# Nanobody variants against a bacterial HPt domain-containing protein

The target was a bacterial HPt domain-containing protein: MSLEKIIVNIDPDLEELIPGFLENRIKDIEILKNAAGQGDLAALKSVGHSLKGVGGGYGFAKITELGAGIEASAIINDMERINQLISDLTDYLQSIEVKYQ

The starting nanobody, numbered sequentially along its chain, was: QVQLQESGGGLVQAGGSLRLSCTTSGFTDMLPVTSWFRQAPGEEREFVGAIDVRSGRTYYADSVKGRFTISRDNAKNTFYLQMNSLKTEDTAVYYCAASHVRYSRLDREKHYPYWGQGTQVTVSS

The predicted pose of the binder on its target:
């Protein structure tokens, strides 16, 4: 378990939206875990693509990076990498501290 | 399904003590932040305190600092609010809340997507 926090500075104008945005990422993790367990590469590609798109819009560059990685790994059927990236996304969301400054 | 359930509320004399519990279920991993809020009749819900599980650091509203202590039992997925030196103004419904994410402001209701149903604490003079 990481003892370090990852500071994410978010535009204060987005504060009202961020709790819902992050809650949706928790739901995305559950979808990804289920898809990986079933070998559903199409679902993995789709959610990875969605994460790639929404991460940049809210200022969470790491979510964009992880989404892109999941999509790319699903294209080549690299399940070991997919499971690692899902774990990394989970750890990331639990390690961040969101600031509105 | 993610659920929080408070217990341990009741009637207590001023100067007394009471311990509230919040049991969490449906979470697959550690909840990085858990907090307590309270609402007195006719008042807005107010922050009581929080614990950041990763650091173990606790935070308290000024009105309860030194009297209330928050702790966690990771093995039981349970958080506690130990309330000592209770005053009549501590009378309220107490709610536990939780988030998968730590925000820099722990006293904002909107930062907590998960809430318990509340438990009544009544402090008589």
């Amino acid at each position: 378990m990481s003892l370090e926090k990852i500071i994410v500075n978010i535009d204060p104008d987005l504060e009202e939206l961020i709790p819902g945005f992050l809650e949706n990422r928790i739901k995305d993790i559950e979808i990804l875990k289920n898809a990986a367990g079933q070998g559903d590469l199409a679902a993995l590609k789709s959610v990875g693509h969605s994460l790639k798109g929404v991460g940049g819009g809210y200022g969470f560059a790491k979510i964009t990076e992880l989404g892109a990685g999941i999509e790319a790994s699903a294209i080549i059927n690299d399940m070991e990498r997919i499971n690692q990236l899902i774990s990394d996304l989970t750890d990331y969301l639990q390690s961040i501290e969101v600031k509105y400054q | 399904q993610v659920q929080l359930q408070e217990s341990g509320g009741g009637l207590v004399q001023a100067g007394g003590s009471l311990r509230l519990s919040c049991t969490t279920s449906g979470f697959t991993d550690m909840l990085p932040v858990t907090s307590w809020f309270r609402q007195a009749p006719g008042e807005e819900r107010e922050f009581v305190g929080a614990i950041d599980v990763r650091s173990g650091r606790t935070y308290y509203a000024d009105s309860v600092k030194g009297r209330f202590t928050i702790s966690r039992d990771n093995a039981k997925n349970t958080f506690y609010l130990q309330m000592n030196s209770l005053k009549t103004e501590d009378t309220a419904v107490y709610y536990c809340a939780a988030s998968h994410v730590r925000y820099s402001r722990l006293d904002r209701e909107k930062h907590y997507p998960y809430w318990g149903q509340g438990t009544q604490v009544t402090v008589s003079s």

Every structure and binding outcome here was predicted by computer rather than measured.

## CDR3 and the target's helical glutamates

We begin with Lys110Leu, in the binder's CDR3 loop, which made predicted affinity far lower. The lysine had rested against target Glu15 and formed a salt bridge with it, whereas the leucine variant could not be placed reliably on the target. Leucine offers hydrocarbon but no charge, which probably suited this acidic spot poorly. The starting design remained the running best.

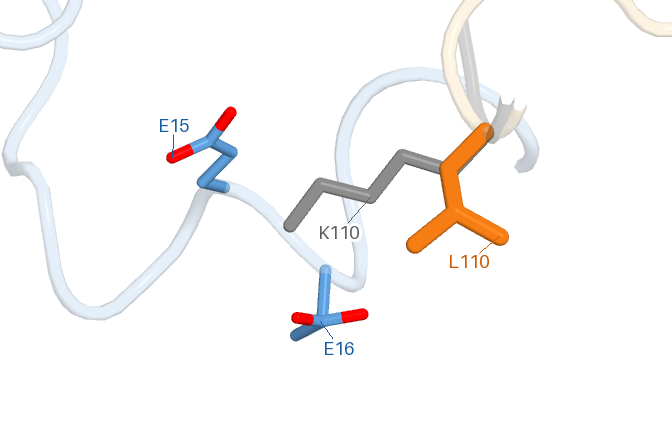
Lys110Leu laid onto the earlier design's pose, with the old side chain gray, the new one orange, and target Glu15 and Glu16 blue. In every panel, a dashed line is a polar contact in that particular model; the text goes by what most predictions agree on, which may be fewer bonds.

His100Arg, also in CDR3, gave higher predicted affinity and became the running best. Histidine had lain against target Ile26. The longer, positively charged arginine kept that contact and added a salt bridge to target Glu23 on the same helix. Elsewhere, binder His111 gained a hydrogen bond to target Tyr100, while binder Asp52 lost its salt bridge to target Lys5, so the new charge pair may have been only part of the explanation.

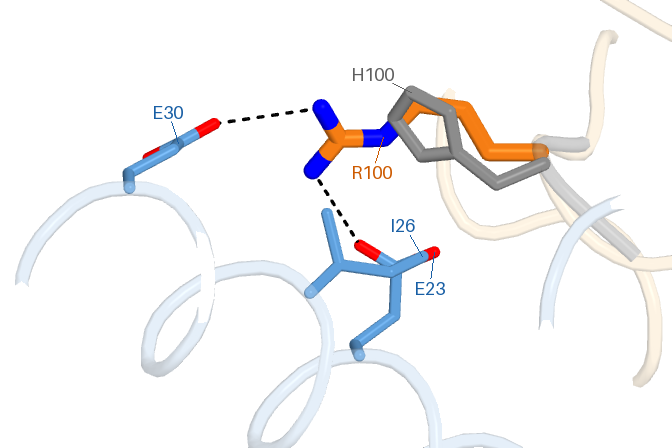
His100Arg beside target Glu23, Ile26 and Glu30.

Lys110Leu was then tried with Arg100 in place, and predicted affinity was again much lower. Here the lysine had touched both target Glu15 and Glu16, with its salt bridge going to Glu16. With leucine, no dependable binding arrangement emerged. Whichever glutamate it paired with, the lysine seemed to matter.

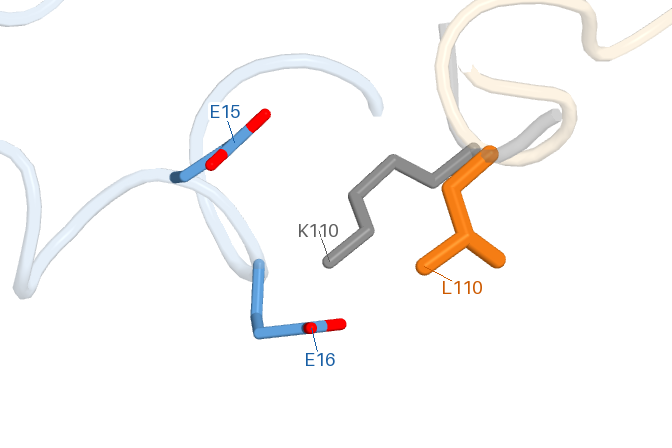
Lys110Leu laid onto the earlier design's pose, near target Glu15 and Glu16.

Pairing Arg100His with Pro113Phe lowered predicted affinity. At binder position 113 in CDR3, proline had touched only target Glu23, while phenylalanine spread across target Pro19, Glu23 and Ile26. But histidine gave up the Glu23 salt bridge, binder Tyr103 lost contact with Pro19, and binder His111 lost its hydrogen bonds to the target. The bulky ring may have disturbed its neighbours, though the effects of the two replacements could not be separated.

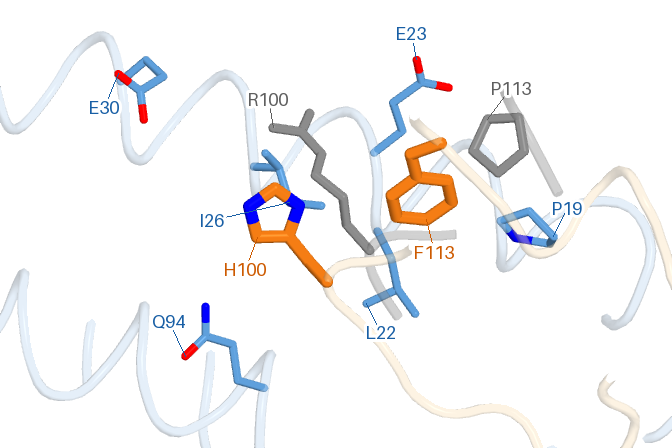
Arg100His and Pro113Phe among target Pro19, Leu22, Glu23, Ile26, Glu30 and Gln94.

## Where the target's helix meets its strand

Predicted affinity was far lower for the variant combining Tyr103Met and Arg108Tyr. Binder Tyr103 had linked two parts of the target, touching Pro19 in a helix and Val98 and Tyr100 in a strand. Binder Arg108 had formed a salt bridge with target Glu15. The variant had no trustworthy pose, and losing the ring at 103, the charge at 108, or both could have been responsible.

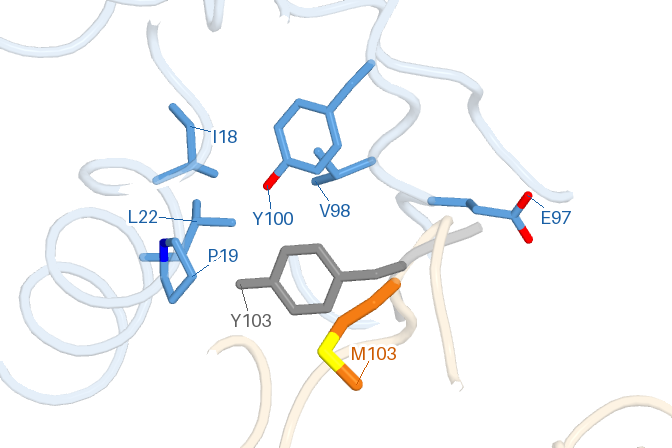
Tyr103Met laid onto the earlier design's pose, with target residues including Pro19, Val98 and Tyr100.

Pro113Leu raised predicted affinity, and this variant took over as the running best. Leucine kept proline's contact with target Glu23 and also reached target Pro19, although binder His111 lost its hydrogen bond to target Tyr100. A moderately sized nonpolar side chain against the Pro19 ring plausibly helped. Phenylalanine had reached Pro19 too, but with more bulk and without Arg100 in the binder.

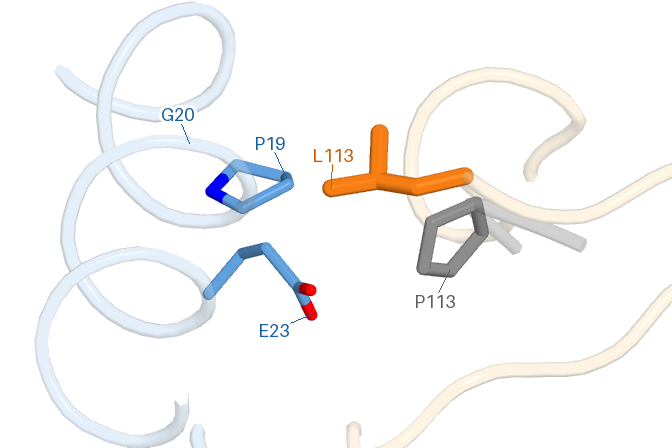
Pro113Leu next to target Pro19, Gly20 and Glu23.

Next came Ser104Ile with His111Tyr, and predicted affinity fell steeply. Binder Ser104 had lain along the target strand, touching Glu97 and Lys99 and sharing a backbone hydrogen bond with Val98. Binder His111 had hydrogen-bonded to target Glu15 and leaned on target Tyr100. The new complex was too uncertain to interpret. Both replacements added bulk, so crowding was a possible cause, but neither was tested alone.

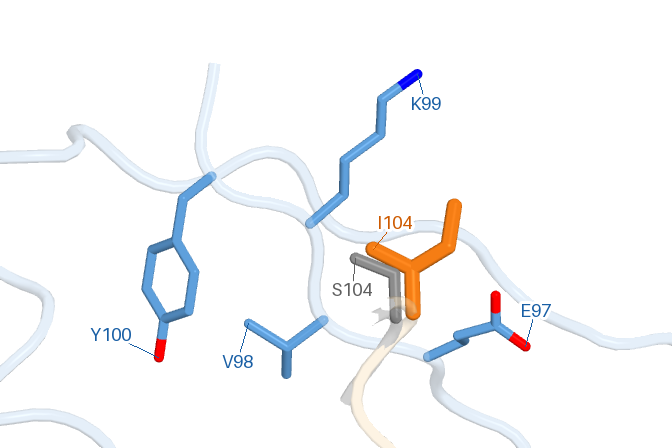
Ser104Ile alongside target Glu97, Val98, Lys99 and Tyr100.

## CDR1 and CDR2 alongside CDR3

Pro32Ala in CDR1, together with Leu113Pro, produced higher predicted affinity, and both were carried forward. Restoring proline at 113 gave up the contact with target Pro19, and neither residue at binder position 32 touched the target consistently. Elsewhere, binder Asp29 gained a backbone hydrogen bond to target Gln94, and binder Arg102 gained a salt bridge to target Glu97.

This new running best differed from the earlier His100Arg variant only by Ala32, which pointed to the alanine as the helpful change. Its own contacts offered no explanation, but removing a rigid proline may have let CDR1 settle differently.

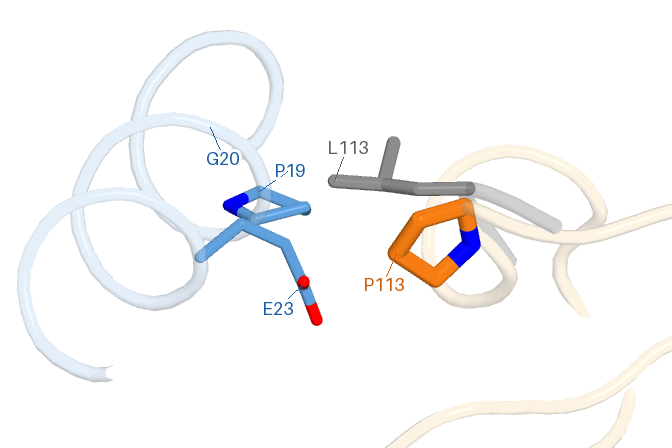
Leu113Pro next to target Pro19, Gly20 and Glu23.

With Arg54Thr in CDR2 and Tyr103Ile in CDR3, predicted affinity was much lower. Arginine had rested on target Gln94 and hydrogen-bonded to its backbone, while the shorter threonine only grazed target Met1 and Ser2. Isoleucine still touched target Pro19, Val98 and Tyr100, as tyrosine had. A branched side chain can meet the same partners as a flat ring yet fit them less well, so either replacement could have contributed.

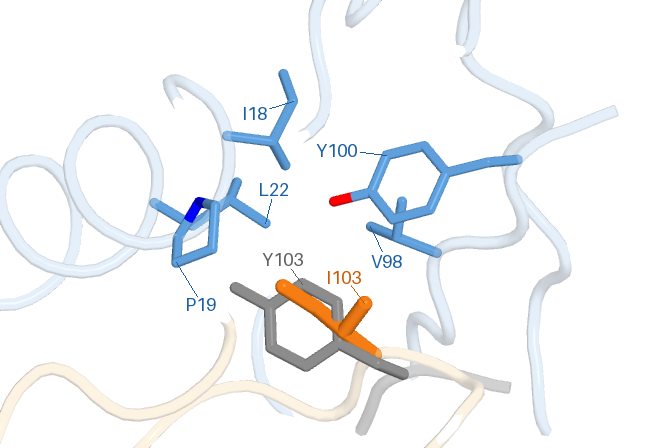
Tyr103Ile among target Ile18, Pro19, Leu22, Val98 and Tyr100.

The variant carrying Arg54Ser and Arg100Lys had lower predicted affinity than the running best. Serine lost the hold on target Gln94 and merely brushed target Lys5. Binder Arg100 had by now been forming salt bridges with both target Glu23 and Glu30, and lysine, despite its matching charge, kept only the contact with target Ile26. Both positions lost polar interactions, and the cost could not be assigned to either.

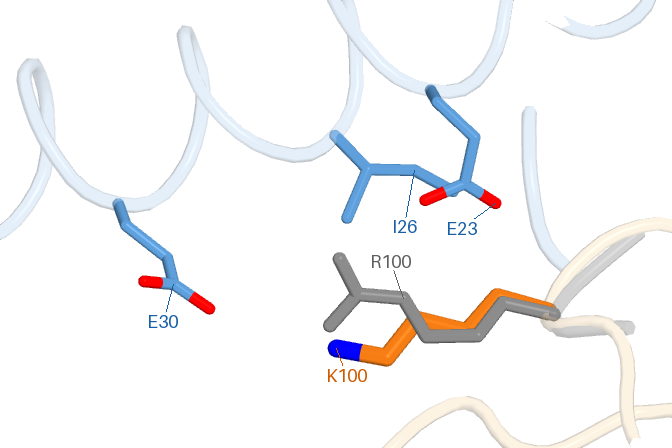
Arg100Lys beside target Glu23, Ile26 and Glu30.

## CDR3 across the target's helical face

Tyr103Met combined with Lys110Thr left predicted affinity far lower. Methionine kept target Pro19 and Val98 as partners and reached target Ile18, but no longer touched target Tyr100. Threonine, short and uncharged, lost lysine's contacts with target Glu15 and Glu16 and only skimmed Pro19. Given the Lys110Leu results, the missing lysine might have been enough, although methionine may have added to the loss.

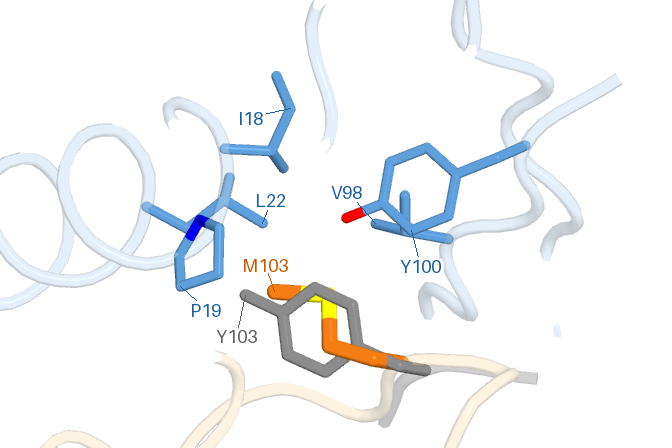
Tyr103Met among target Ile18, Pro19, Leu22, Val98 and Tyr100.

Arg100Ser on its own left predicted affinity about the same, and the running best kept its arginine. Serine still touched target Ile26 but made no salt bridges to target Glu23 or Glu30. Meanwhile, binder Phe27 came against Ile26 and Glu30, and binder Met30 against target Ile29. This new CDR1 packing may have compensated. In this background, at least, the arginine's salt bridges appeared dispensable.

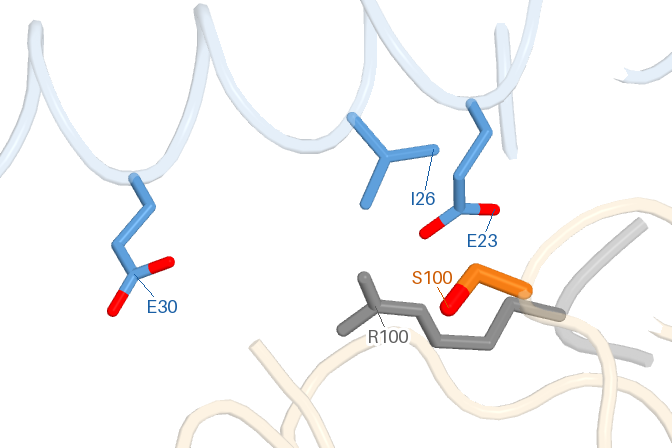
Arg100Ser beside target Glu23, Ile26 and Glu30.

A large drop in predicted affinity followed Arg100Leu with Tyr103Ile. Leucine kept the contact with target Ile26 without the salt bridges, and isoleucine again met the same target residues as tyrosine. Because serine had been tolerated at 100, suspicion fell on the missing aromatic ring at 103. That remained an inference, since the contacts did not explain the size of the drop and leucine could have carried its own cost.

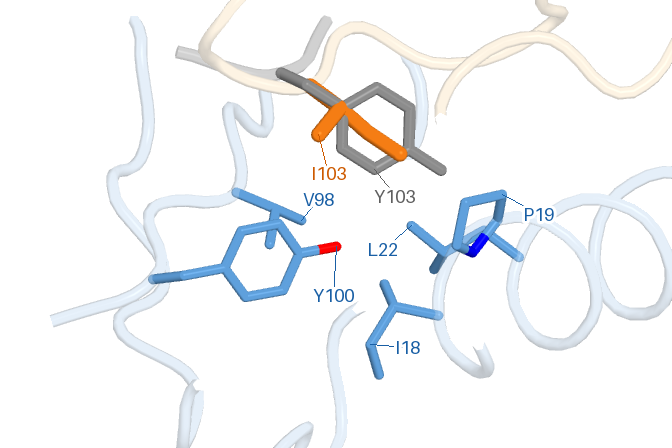
Tyr103Ile with target Ile18, Pro19, Leu22, Val98 and Tyr100.

## Target Glu15 and the nearby strand

His111Val lowered predicted affinity. Histidine had hydrogen-bonded to target Glu15 and rested against target Tyr100, whereas valine made only glancing contact with target Pro19. Binder Ser104 also lost a hydrogen bond to target Glu97. A branched, nonpolar side chain may have been a poor neighbour for the charged Glu15.

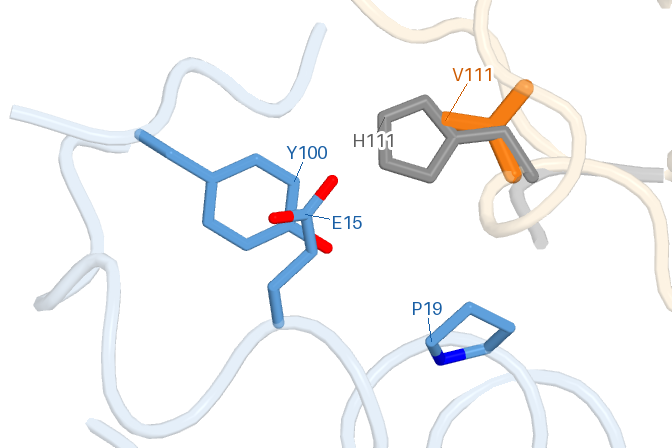
His111Val near target Glu15, Pro19 and Tyr100.

His111Asn left predicted affinity essentially unchanged and was not carried forward. Asparagine only brushed target Pro19 and Tyr100, and the same hydrogen bonds disappeared as with valine. Those lost bonds therefore could not, by themselves, explain the valine result. Polarity or shape seemed the likelier distinction, since asparagine, like histidine, is polar and does not branch next to the backbone.

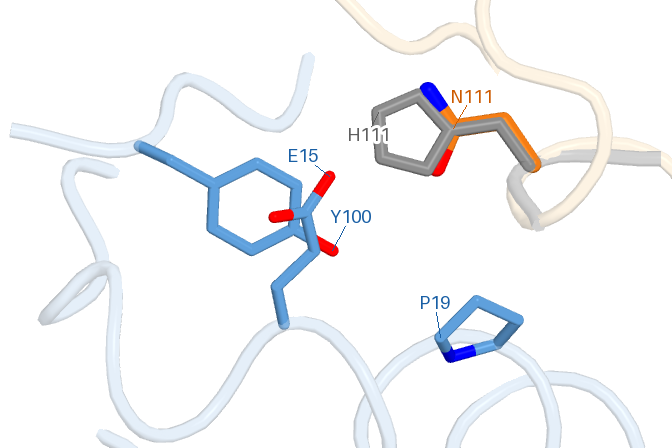
His111Asn near target Glu15, Pro19 and Tyr100.

For Arg102Leu, predicted affinity was lower. The binder's arginine had formed a salt bridge with Glu97 on the target strand, while sitting close to the like charge of target Lys5. Leucine touched both residues and preserved the backbone hydrogen bond with target Val98. It removed the attraction and the repulsion together, and the outcome suggested that the attraction had counted for more.

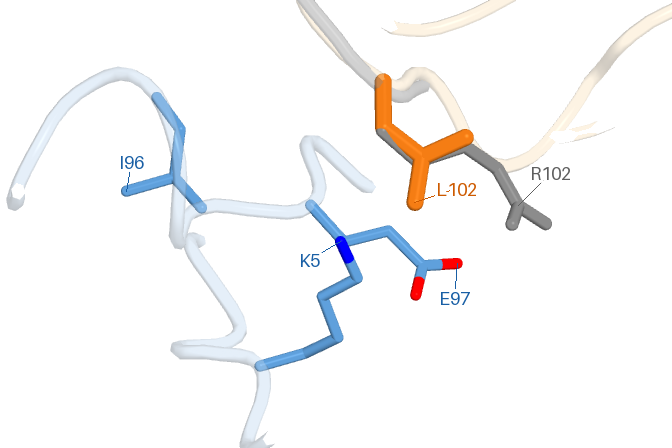
Arg102Leu beside target Lys5, Ile96 and Glu97.

## The whole interface

The best design overall was the variant made by Pro32Ala and Leu113Pro. It differed from the start only by Pro32Ala and His100Arg, had far higher predicted affinity, and its interface was modelled with confidence.

Its sequence was: QVQLQESGGGLVQAGGSLRLSCTTSGFTDMLAVTSWFRQAPGEEREFVGAIDVRSGRTYYADSVKGRFTISRDNAKNTFYLQMNSLKTEDTAVYYCAASRVRYSRLDREKHYPYWGQGTQVTVSS

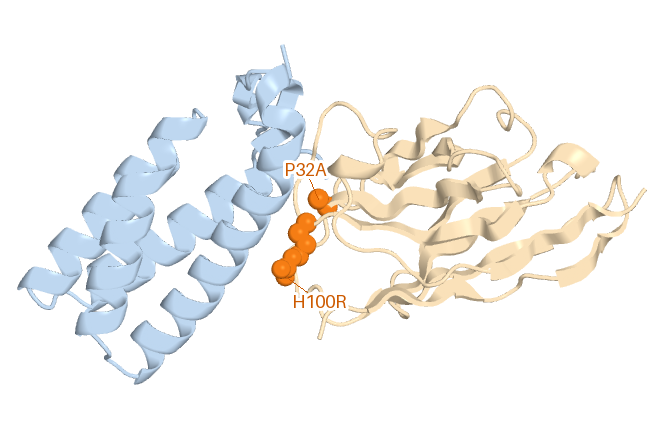
The final complex, with the target pale blue, the binder pale orange, and the side chains that differ from the start, Ala32 and Arg100, as orange spheres.

So what did this target want from a binder? The predictions favored a CDR3 that brought positive charge to the target's glutamates. The clearest cases were binder Lys110 at target Glu15 and Glu16, and binder Arg102 at target Glu97. They also favored keeping aromatic Tyr103 between the target's helix and strand, small Ser104 along the strand, Arg108 at target Glu15, and the long Arg54 at target Gln94, although these binder positions were only ever changed in paired replacements.

Other binder positions allowed some choice. At 100, arginine was preferred to histidine, yet serine did about as well as arginine. Position 111 accepted polar histidine or asparagine. At 113, leucine beat proline in a direct comparison, though the best design had proline. Away from direct contact, alanine appeared preferable to proline at 32.

The predictions argued against nonpolar replacements at binder positions 102, 110 and 111 and, more tentatively, against removing the ring at 103, enlarging 104 or shortening 54.